The surface this nanobody covers on its target, a diguanylate cyclase from Pseudomonadota, is made of short strands and a tryptophan-bearing loop, with helices on either side. It offers nonpolar patches, charged side chains and exposed backbone.

Target sequence: MLMIDVDHFKTINDEDGHEAGDRALRGLAQTLGQTVRATDLAGRWGGEEFLVICPETGPGGALTLAETLRGRVEGADFGLPRRVTVSIGVASSHAGIALDALLRDADAALYRAKAAGRNRVATTRPSAEPAG

Starting nanobody, numbered sequentially along the chain: QVQLQQSGGGLVQAGGSLRLSCAASGRTESIISSGWFRQAPGKEREFVGGILWRIGRTTYADSVRGRFTISRDDAKATVYLQMNSLKPEDTAVYYCATRDLSRGGSFGEEGYIWGQGTQVTVSS

Structure prediction before any mutation:
Amino acid sequence: MLMIDVDHFKTINDEDGHEAGDRALRGLAQTLGQTVRATDLAGRWGGEEFLVICPETGPGGALTLAETLRGRVEGADFGLPRRVTVSIGVASSHAGIALDALLRDADAALYRAKAAGRNRVATTRPSAEPAG
Amino acid sequence: QVQLQQSGGGLVQAGGSLRLSCAASGRTESIISSGWFRQAPGKEREFVGGILWRIGRTTYADSVRGRFTISRDDAKATVYLQMNSLKPEDTAVYYCATRDLSRGGSFGEEGYIWGQGTQVTVSS
């Protein structure tokens, strides 16, 4: 599961106008649609937040998808005066009826990506780097 | 499948309050999120606020933050929009929208299930 949020979306709306914000959301939706697989479930759930559920993708594959998406958004031209980036939280389930826990984990991971400086992917666990 | 029935709305003076309701029926277990949108005359539909049903997380558009509150009643499968300190600028048709699990590739309004709309009018 990927939880995705447009970085600095308030700033886009405030400085570039509401229509610019709408273009950013449409561009992101198009990029998501071009990046996810036919078996993935994806959609916007909030104003600038998107969710992707990957039922046939393991933890490594989900992380690769998230980084591919982040990179494509960073490199894309949305026709806006500023670059658009996203922060992505990734969570994976080990068992079937953990949807609530999966959502909480992805949301927490998204928060960590934003706190770490945005325009990045975070998971429920830190990278392979040691904690100390 | 999920069907939405909206209620509430109407005419209120500026500074007043209203509560909108959006009751879901059918296979409500598939609901991931619900949201509120509004459309003023001559304007495009805009996001007002949303809630992730499973975990209760809410988010709001800046124009309503601090004035509007979204809540839910799981037993009734109903989401509420409490609107306080209403302004004439809040005048619009308000729609609830619900997203369940869908196959990938569609991020447009085709992925939402929409309520019928409720007029809110705020007079000066």

Every structure and binding effect described here is computed, and none is measured. Each mutant carries two edits to the parent, meaning the best nanobody so far.

What does Arg54Leu/Ser102Leu do? In the binder's CDR2 loop, Arg54 lies against target Leu103 and forms a salt bridge with target Asp100. Ser102, in CDR3, has no steady partner.

Prediction: The mutant scores below the parent and cannot be placed reliably on the target. Losing the charge pair is a plausible cause.

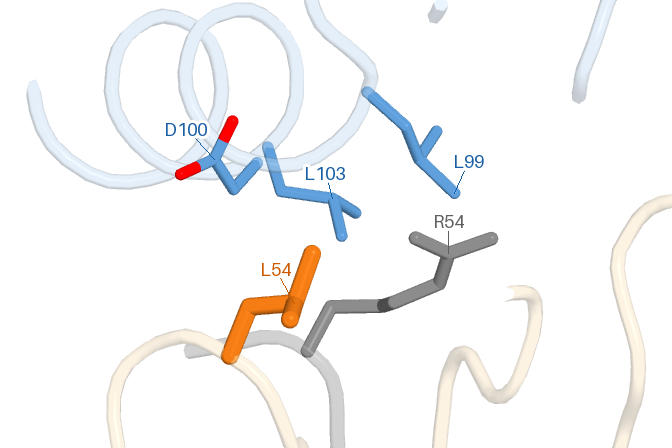
Arg54Leu by target Leu99, Asp100 and Leu103, with the old side chain gray, the new one orange and target residues blue. In every panel, a dashed line is a polar contact in that particular model; the text counts only contacts that most of the models share.

How does Arg99Leu/Gly105Arg fare in CDR3? Arg99 touches target Gly43 and hydrogen-bonds to the backbone of target Arg44, while Gly105 makes no lasting contact.

Prediction: The modelled interface improves, and this mutant becomes the parent. Leu99 rests on target Gly43 and Trp45, Arg105 bonds to the backbone of target Gly33 and Val36, and binder Leu101 reaches target Ile53. Either added nonpolar contact or the new hydrogen bonds could be responsible.

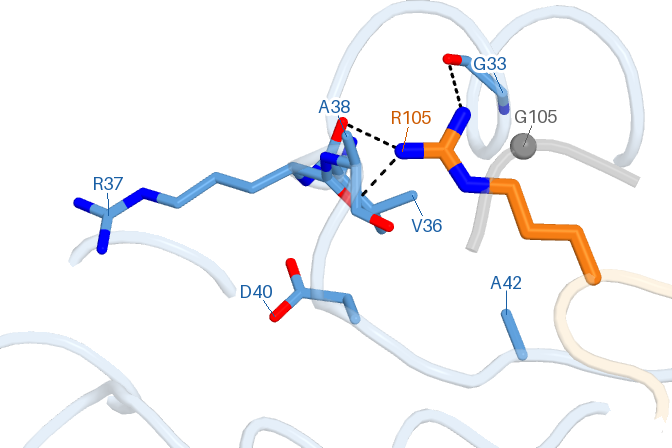
Gly105Arg in an overlay, near target Gly33, Val36, Arg37 and Asp40.

What about Ser33Val/Leu101Lys? Ser33, in CDR1, sits against target Trp45, and Leu101 against target Leu41 and Ile53.

Prediction: The mutant is far less likely to bind, by the model, and has no dependable pose. Lysine's charge probably suits that greasy patch poorly, though valine may contribute.

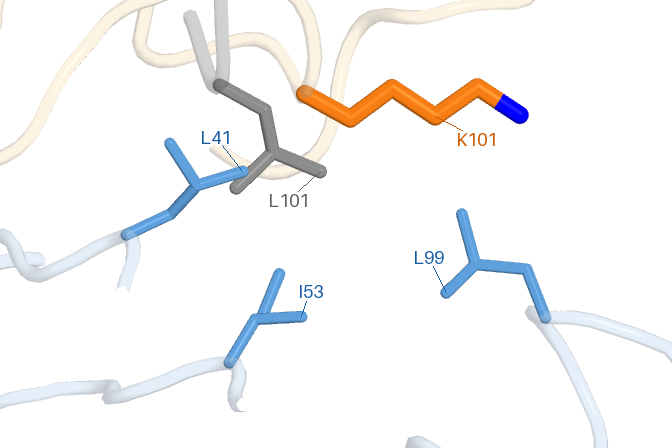
Leu101Lys beside target Leu41, Ile53 and Leu99.

What follows from Ser33Leu/Arg57Val? Both original residues touch target Trp45, and CDR2's Arg57 also forms salt bridges with target Glu49 and Asp107.

Prediction: It scores far below the parent, with no clear placement. Valine cannot pair with either acid, and leucine may crowd the tryptophan.

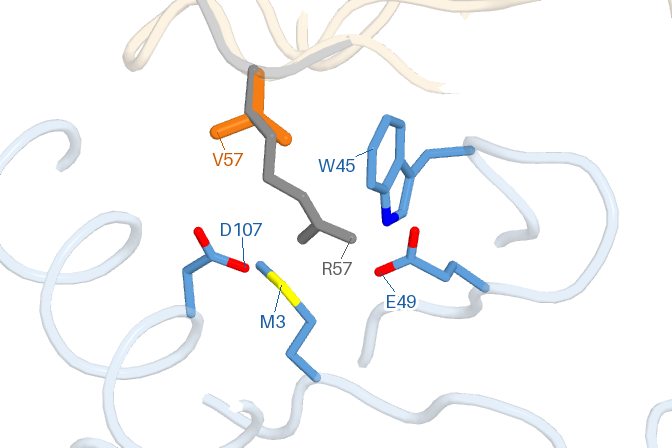
Arg57Val in an overlay, near target Met3, Trp45, Glu49 and Asp107.

How does Gly104Arg/Gly108Phe change things? Both CDR3 glycines only graze the target, the first at Leu41 and Ala42, the second at Arg44.

Prediction: The mutant is predicted to bind much more tightly, and both edits carry forward. Phe108 lies on target Leu25, Arg26 and Arg44, while Arg104 pairs backbone to backbone with target Ala42. Binder Arg105 gains a bond to the backbone of target Asp40, although binder Ser33 and Leu101 lose their packing. The ring probably buries surface that glycine leaves open, and replacing two glycines may steady the loop.

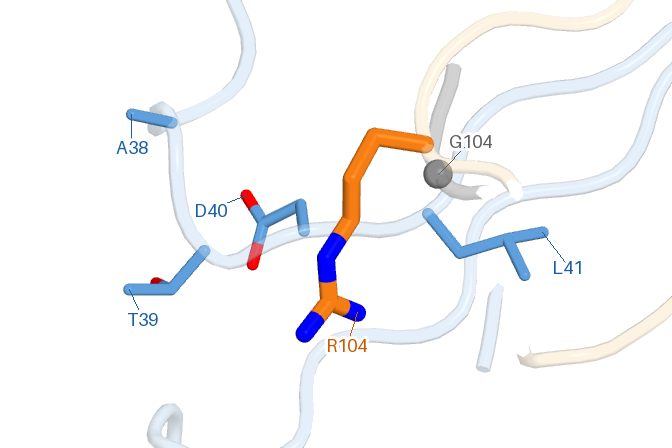
Gly104Arg alongside target Ala38, Thr39, Asp40 and Leu41.

What happens with Arg57Asn/Asp100Trp? Arg57 spans target Trp45, Glu49 and Asp107, while the binder's Asp100, in CDR3, just brushes target Leu41.

Prediction: The mutant falls far below the parent, and its pose is uncertain. Like valine, asparagine is short and uncharged, which again suggests the salt bridges matter, though the bulky tryptophan may also interfere.

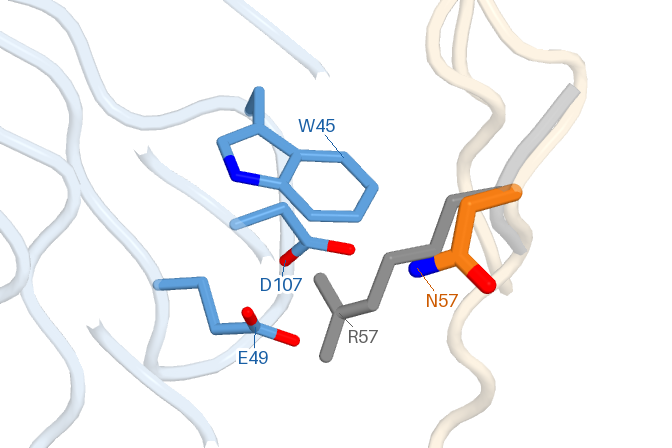
Arg57Asn in an overlay, near target Trp45, Glu49 and Asp107.

Where does Ile51Thr/Arg54Tyr lead? In CDR2, Ile51 skims target Trp45, and Arg54 contacts target Leu99 and Leu103 while pairing with target Asp100.

Prediction: The modelled interface deteriorates sharply. Tyrosine still lies on the helix but forms no salt bridge. Binder Ile32 and Leu101 gain packing, yet CDR3 loses three backbone links: Arg104 to target Ala42, and Arg105 to target Arg37 and Asp40. The whole binder may have shifted.

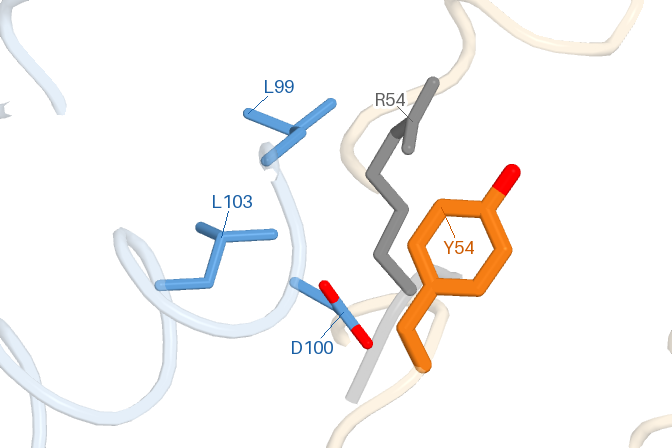
Arg54Tyr next to target Leu99, Asp100 and Leu103.

What is the effect of Asp100Gly/Tyr112Lys? In CDR3, Asp100 hardly meets target Leu41, and Tyr112 hydrogen-bonds to the backbone of target Arg44.

Prediction: Much weaker binding is expected. Lysine keeps that bond, but the same three links from binder Arg104 and Arg105 disappear. The edited residues' own contacts do not explain this, so they may help shape the loop.

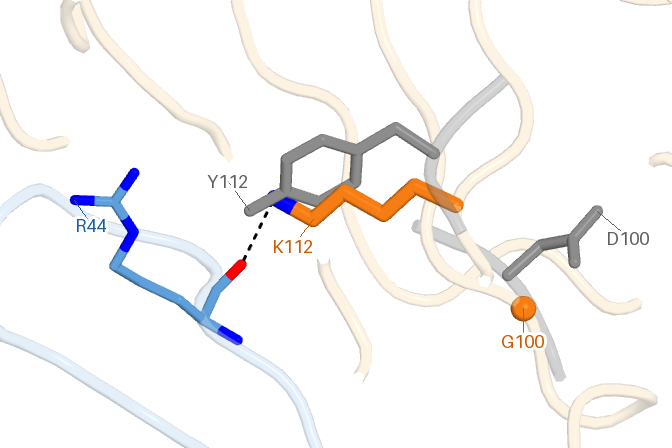
Tyr112Lys and Asp100Gly with target Arg44.

How does Thr59Asn/Ser106Asp compare? Thr59, in CDR2, leans on target Trp45, and Ser106, in CDR3, pairs its backbone with target Ala42 and Arg44.

Prediction: It scores far below the parent. Asn59 adds a hydrogen bond to target Glu49, but Asp106 lets go of target Arg44, and the three links from binder Arg104 and Arg105 vanish. Aspartate may fit badly where the backbones run so close.

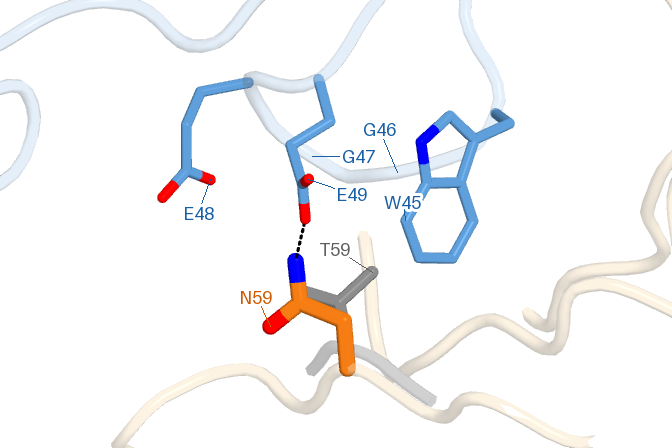
Thr59Asn by the target stretch from Trp45 to Glu49.

What comes of Ile55Trp/Arg105Lys? Ile55, in CDR2, nestles against target Asp100, Leu103 and Arg104, and binder Arg105 bonds to the backbone of target Arg37 and Asp40.

Prediction: By the model, binding is far less likely, and no trustworthy pose emerges. Tryptophan may be too large, and lysine may not reproduce arginine's spread of hydrogen bonds.

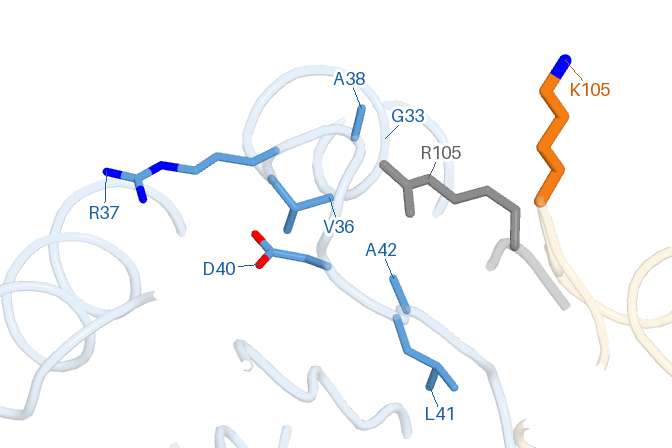
Arg105Lys in an overlay, near target Val36, Arg37 and Asp40.

And Ile55Leu/Thr59His? Ile55 meets the target helix at Asp100, Leu103 and Arg104, while Thr59 meets target Trp45.

Prediction: The mutant lands far below the parent, without a reliable pose. Both sites may prefer compact, beta-branched side chains, though the two effects cannot be separated.

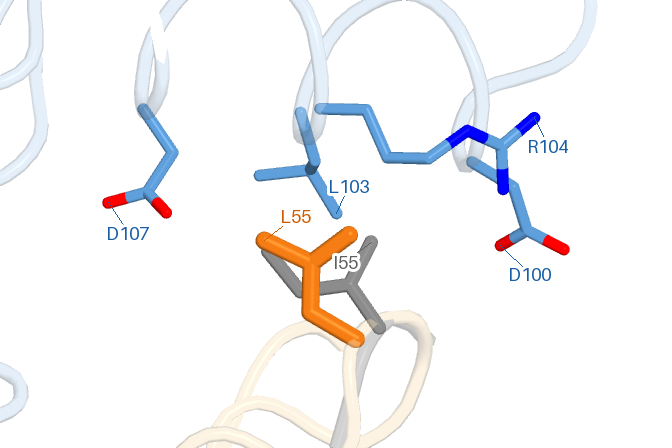
Ile55Leu among target Asp100, Leu103, Arg104 and Asp107.

What does Gly50Trp/Phe107Trp bring? Gly50, in CDR2, grazes target Trp45. Phe107, in CDR3, sits among target Ala29, Leu32, Ala42, Gly43 and Phe50.

Prediction: The modelled interface deteriorates greatly. Trp107 keeps those neighbours, and Trp50 engages target Trp45 and Gly46. However, binder Thr59 leaves target Trp45, and Arg105 loses its bond to target Asp40, suggesting that added bulk displaces existing contacts.

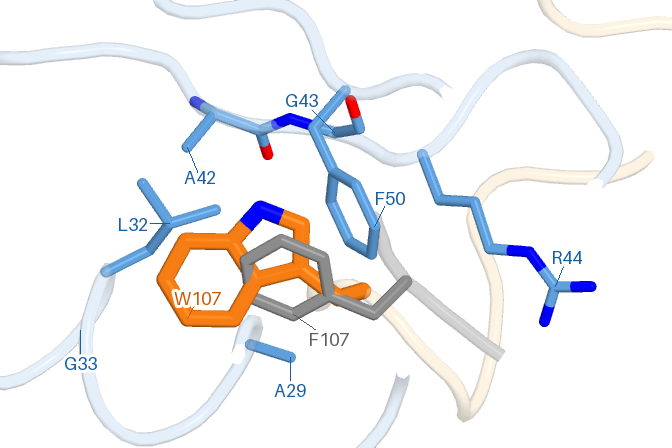
Phe107Trp amid target Ala29, Leu32, Ala42, Gly43 and Phe50.

How does Leu52Arg/Arg104His turn out? Leu52, in CDR2, rests on target Trp45, and binder Arg104 pairs its backbone with target Ala42.

Prediction: It is predicted to bind much more weakly, with no settled placement. Burying a charge in leucine's place may be costly, and histidine may also disturb CDR3.

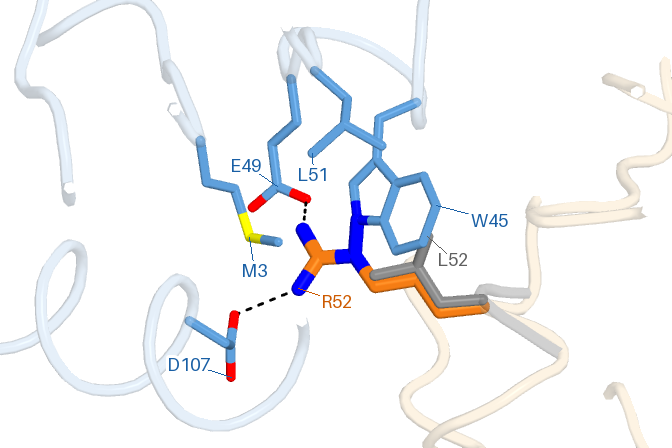
Leu52Arg near target Met3, Trp45, Glu49 and Leu51.

What about Ile31Arg/Ser106Ala? Ile31, in CDR1, has no steady contact, while Ser106 pairs its backbone with target Ala42 and Arg44.

Prediction: The mutant scores above the parent and replaces it. Arg31 finds no partner, and Ala106 keeps both bonds. Elsewhere, binder Ile32 reaches target Ile53, framework Glu44 forms a salt bridge with target Arg26, and Thr59 bonds to target Glu49. The benefit seems indirect, perhaps from a small change in seating.

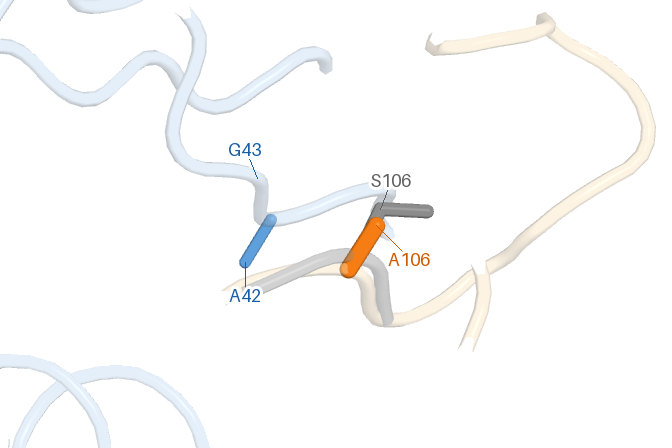
Ser106Ala beside target Ala42 and Gly43.

What happens with Phe107Asn/Phe108Arg? Phe107 occupies the pocket around target Leu32 and Phe50, and Phe108 covers target Leu25, Arg26, Ala29 and Arg44.

Prediction: The modelled interface deteriorates severely. Asn107 merely brushes target Ala42, and Arg108 target Ala38. Polar side chains apparently cannot replace the rings, despite some new packing elsewhere in CDR3.

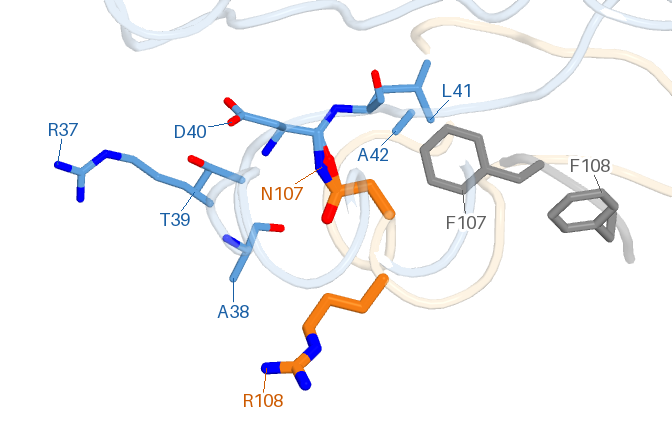
Phe107Asn and Phe108Arg in an overlay, with target Arg37 through Ala42.

How does Arg104Thr/Phe108Lys fare? Binder Arg104 bonds to the backbone of target Thr39 and Ala42, and Phe108 covers the patch around target Leu25.

Prediction: The mutant is far less likely to bind, by the model. Thr104 only skims target Asp40 and Leu41, and Lys108 has no steady contact. Target Arg26 and Arg44 may repel the lysine, and the lost backbone bonds could matter too.

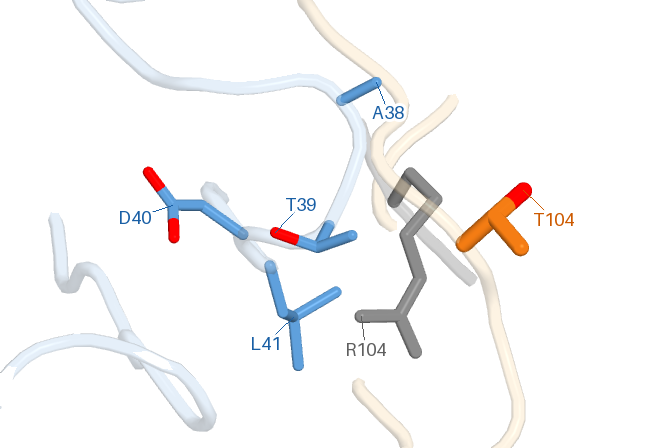
Arg104Thr alongside target Ala38, Thr39, Asp40 and Leu41.

What does Arg54Leu/Phe108Gly do? Arg54 pairs with target Asp100 and touches target Leu103, while Phe108 lies across target Leu25, Arg26, Ala29 and Arg44.

Prediction: It scores far below the parent. Leu54 touches target Leu99, Asp100 and Leu103 without a salt bridge, and Gly108 makes no lasting contact. Both the missing charge and the missing ring probably contribute.

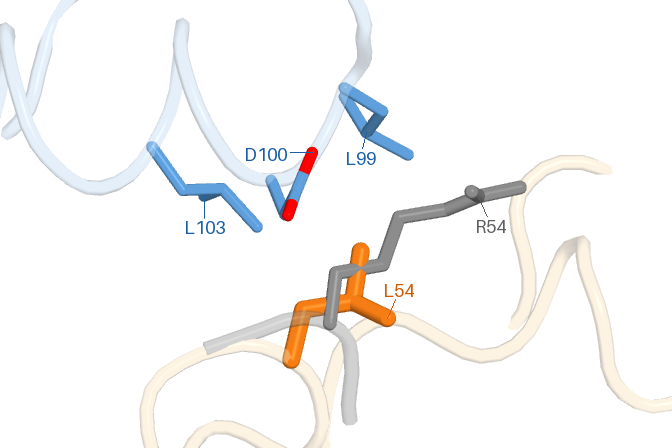
Arg54Leu next to target Leu99, Asp100 and Leu103.

The best design overall combines Arg99Leu/Gly105Arg, Gly104Arg/Gly108Phe and Ile31Arg/Ser106Ala. Its interface is modelled with confidence, and it is predicted to bind much more tightly than the starting nanobody.

Final sequence: QVQLQQSGGGLVQAGGSLRLSCAASGRTESRISSGWFRQAPGKEREFVGGILWRIGRTTYADSVRGRFTISRDDAKATVYLQMNSLKPEDTAVYYCATLDLSRRRAFFEEGYIWGQGTQVTVSS

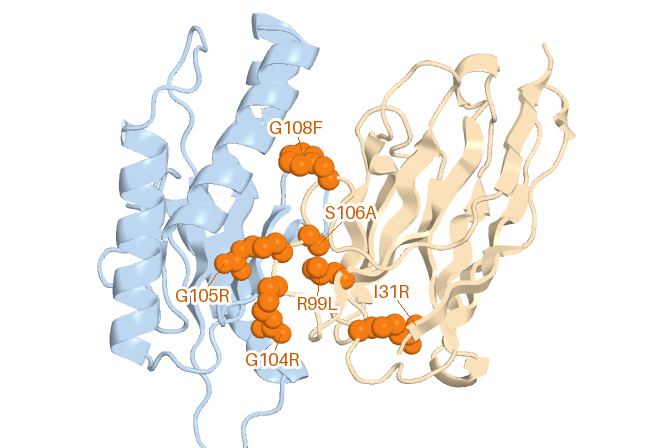
The final complex, with the target pale blue, the binder pale orange and side chains that differ from the start as orange spheres.

So what does this target want? Edits come in pairs, so single-position lessons are inferences. The predictions favor a CDR3 that pairs its backbone with target Ala42 and Arg44, with arginine at binder position 104 and a small residue at 106. They also favor binder Arg105 reaching the target's exposed loop backbone, a nonpolar Leu99, and phenylalanines at 107 and 108 against the neighbouring helix.

In CDR2, they favor Leu52 and Thr59 on target Trp45, Ile55 against target Leu103, and arginines at 54 and 57 facing the target's acids. They argue against removing those charges, making the nonpolar contacts polar, or crowding the interface with tryptophan. Even a new contact tends to be a poor trade when CDR3 loses hydrogen bonds to the target's backbone.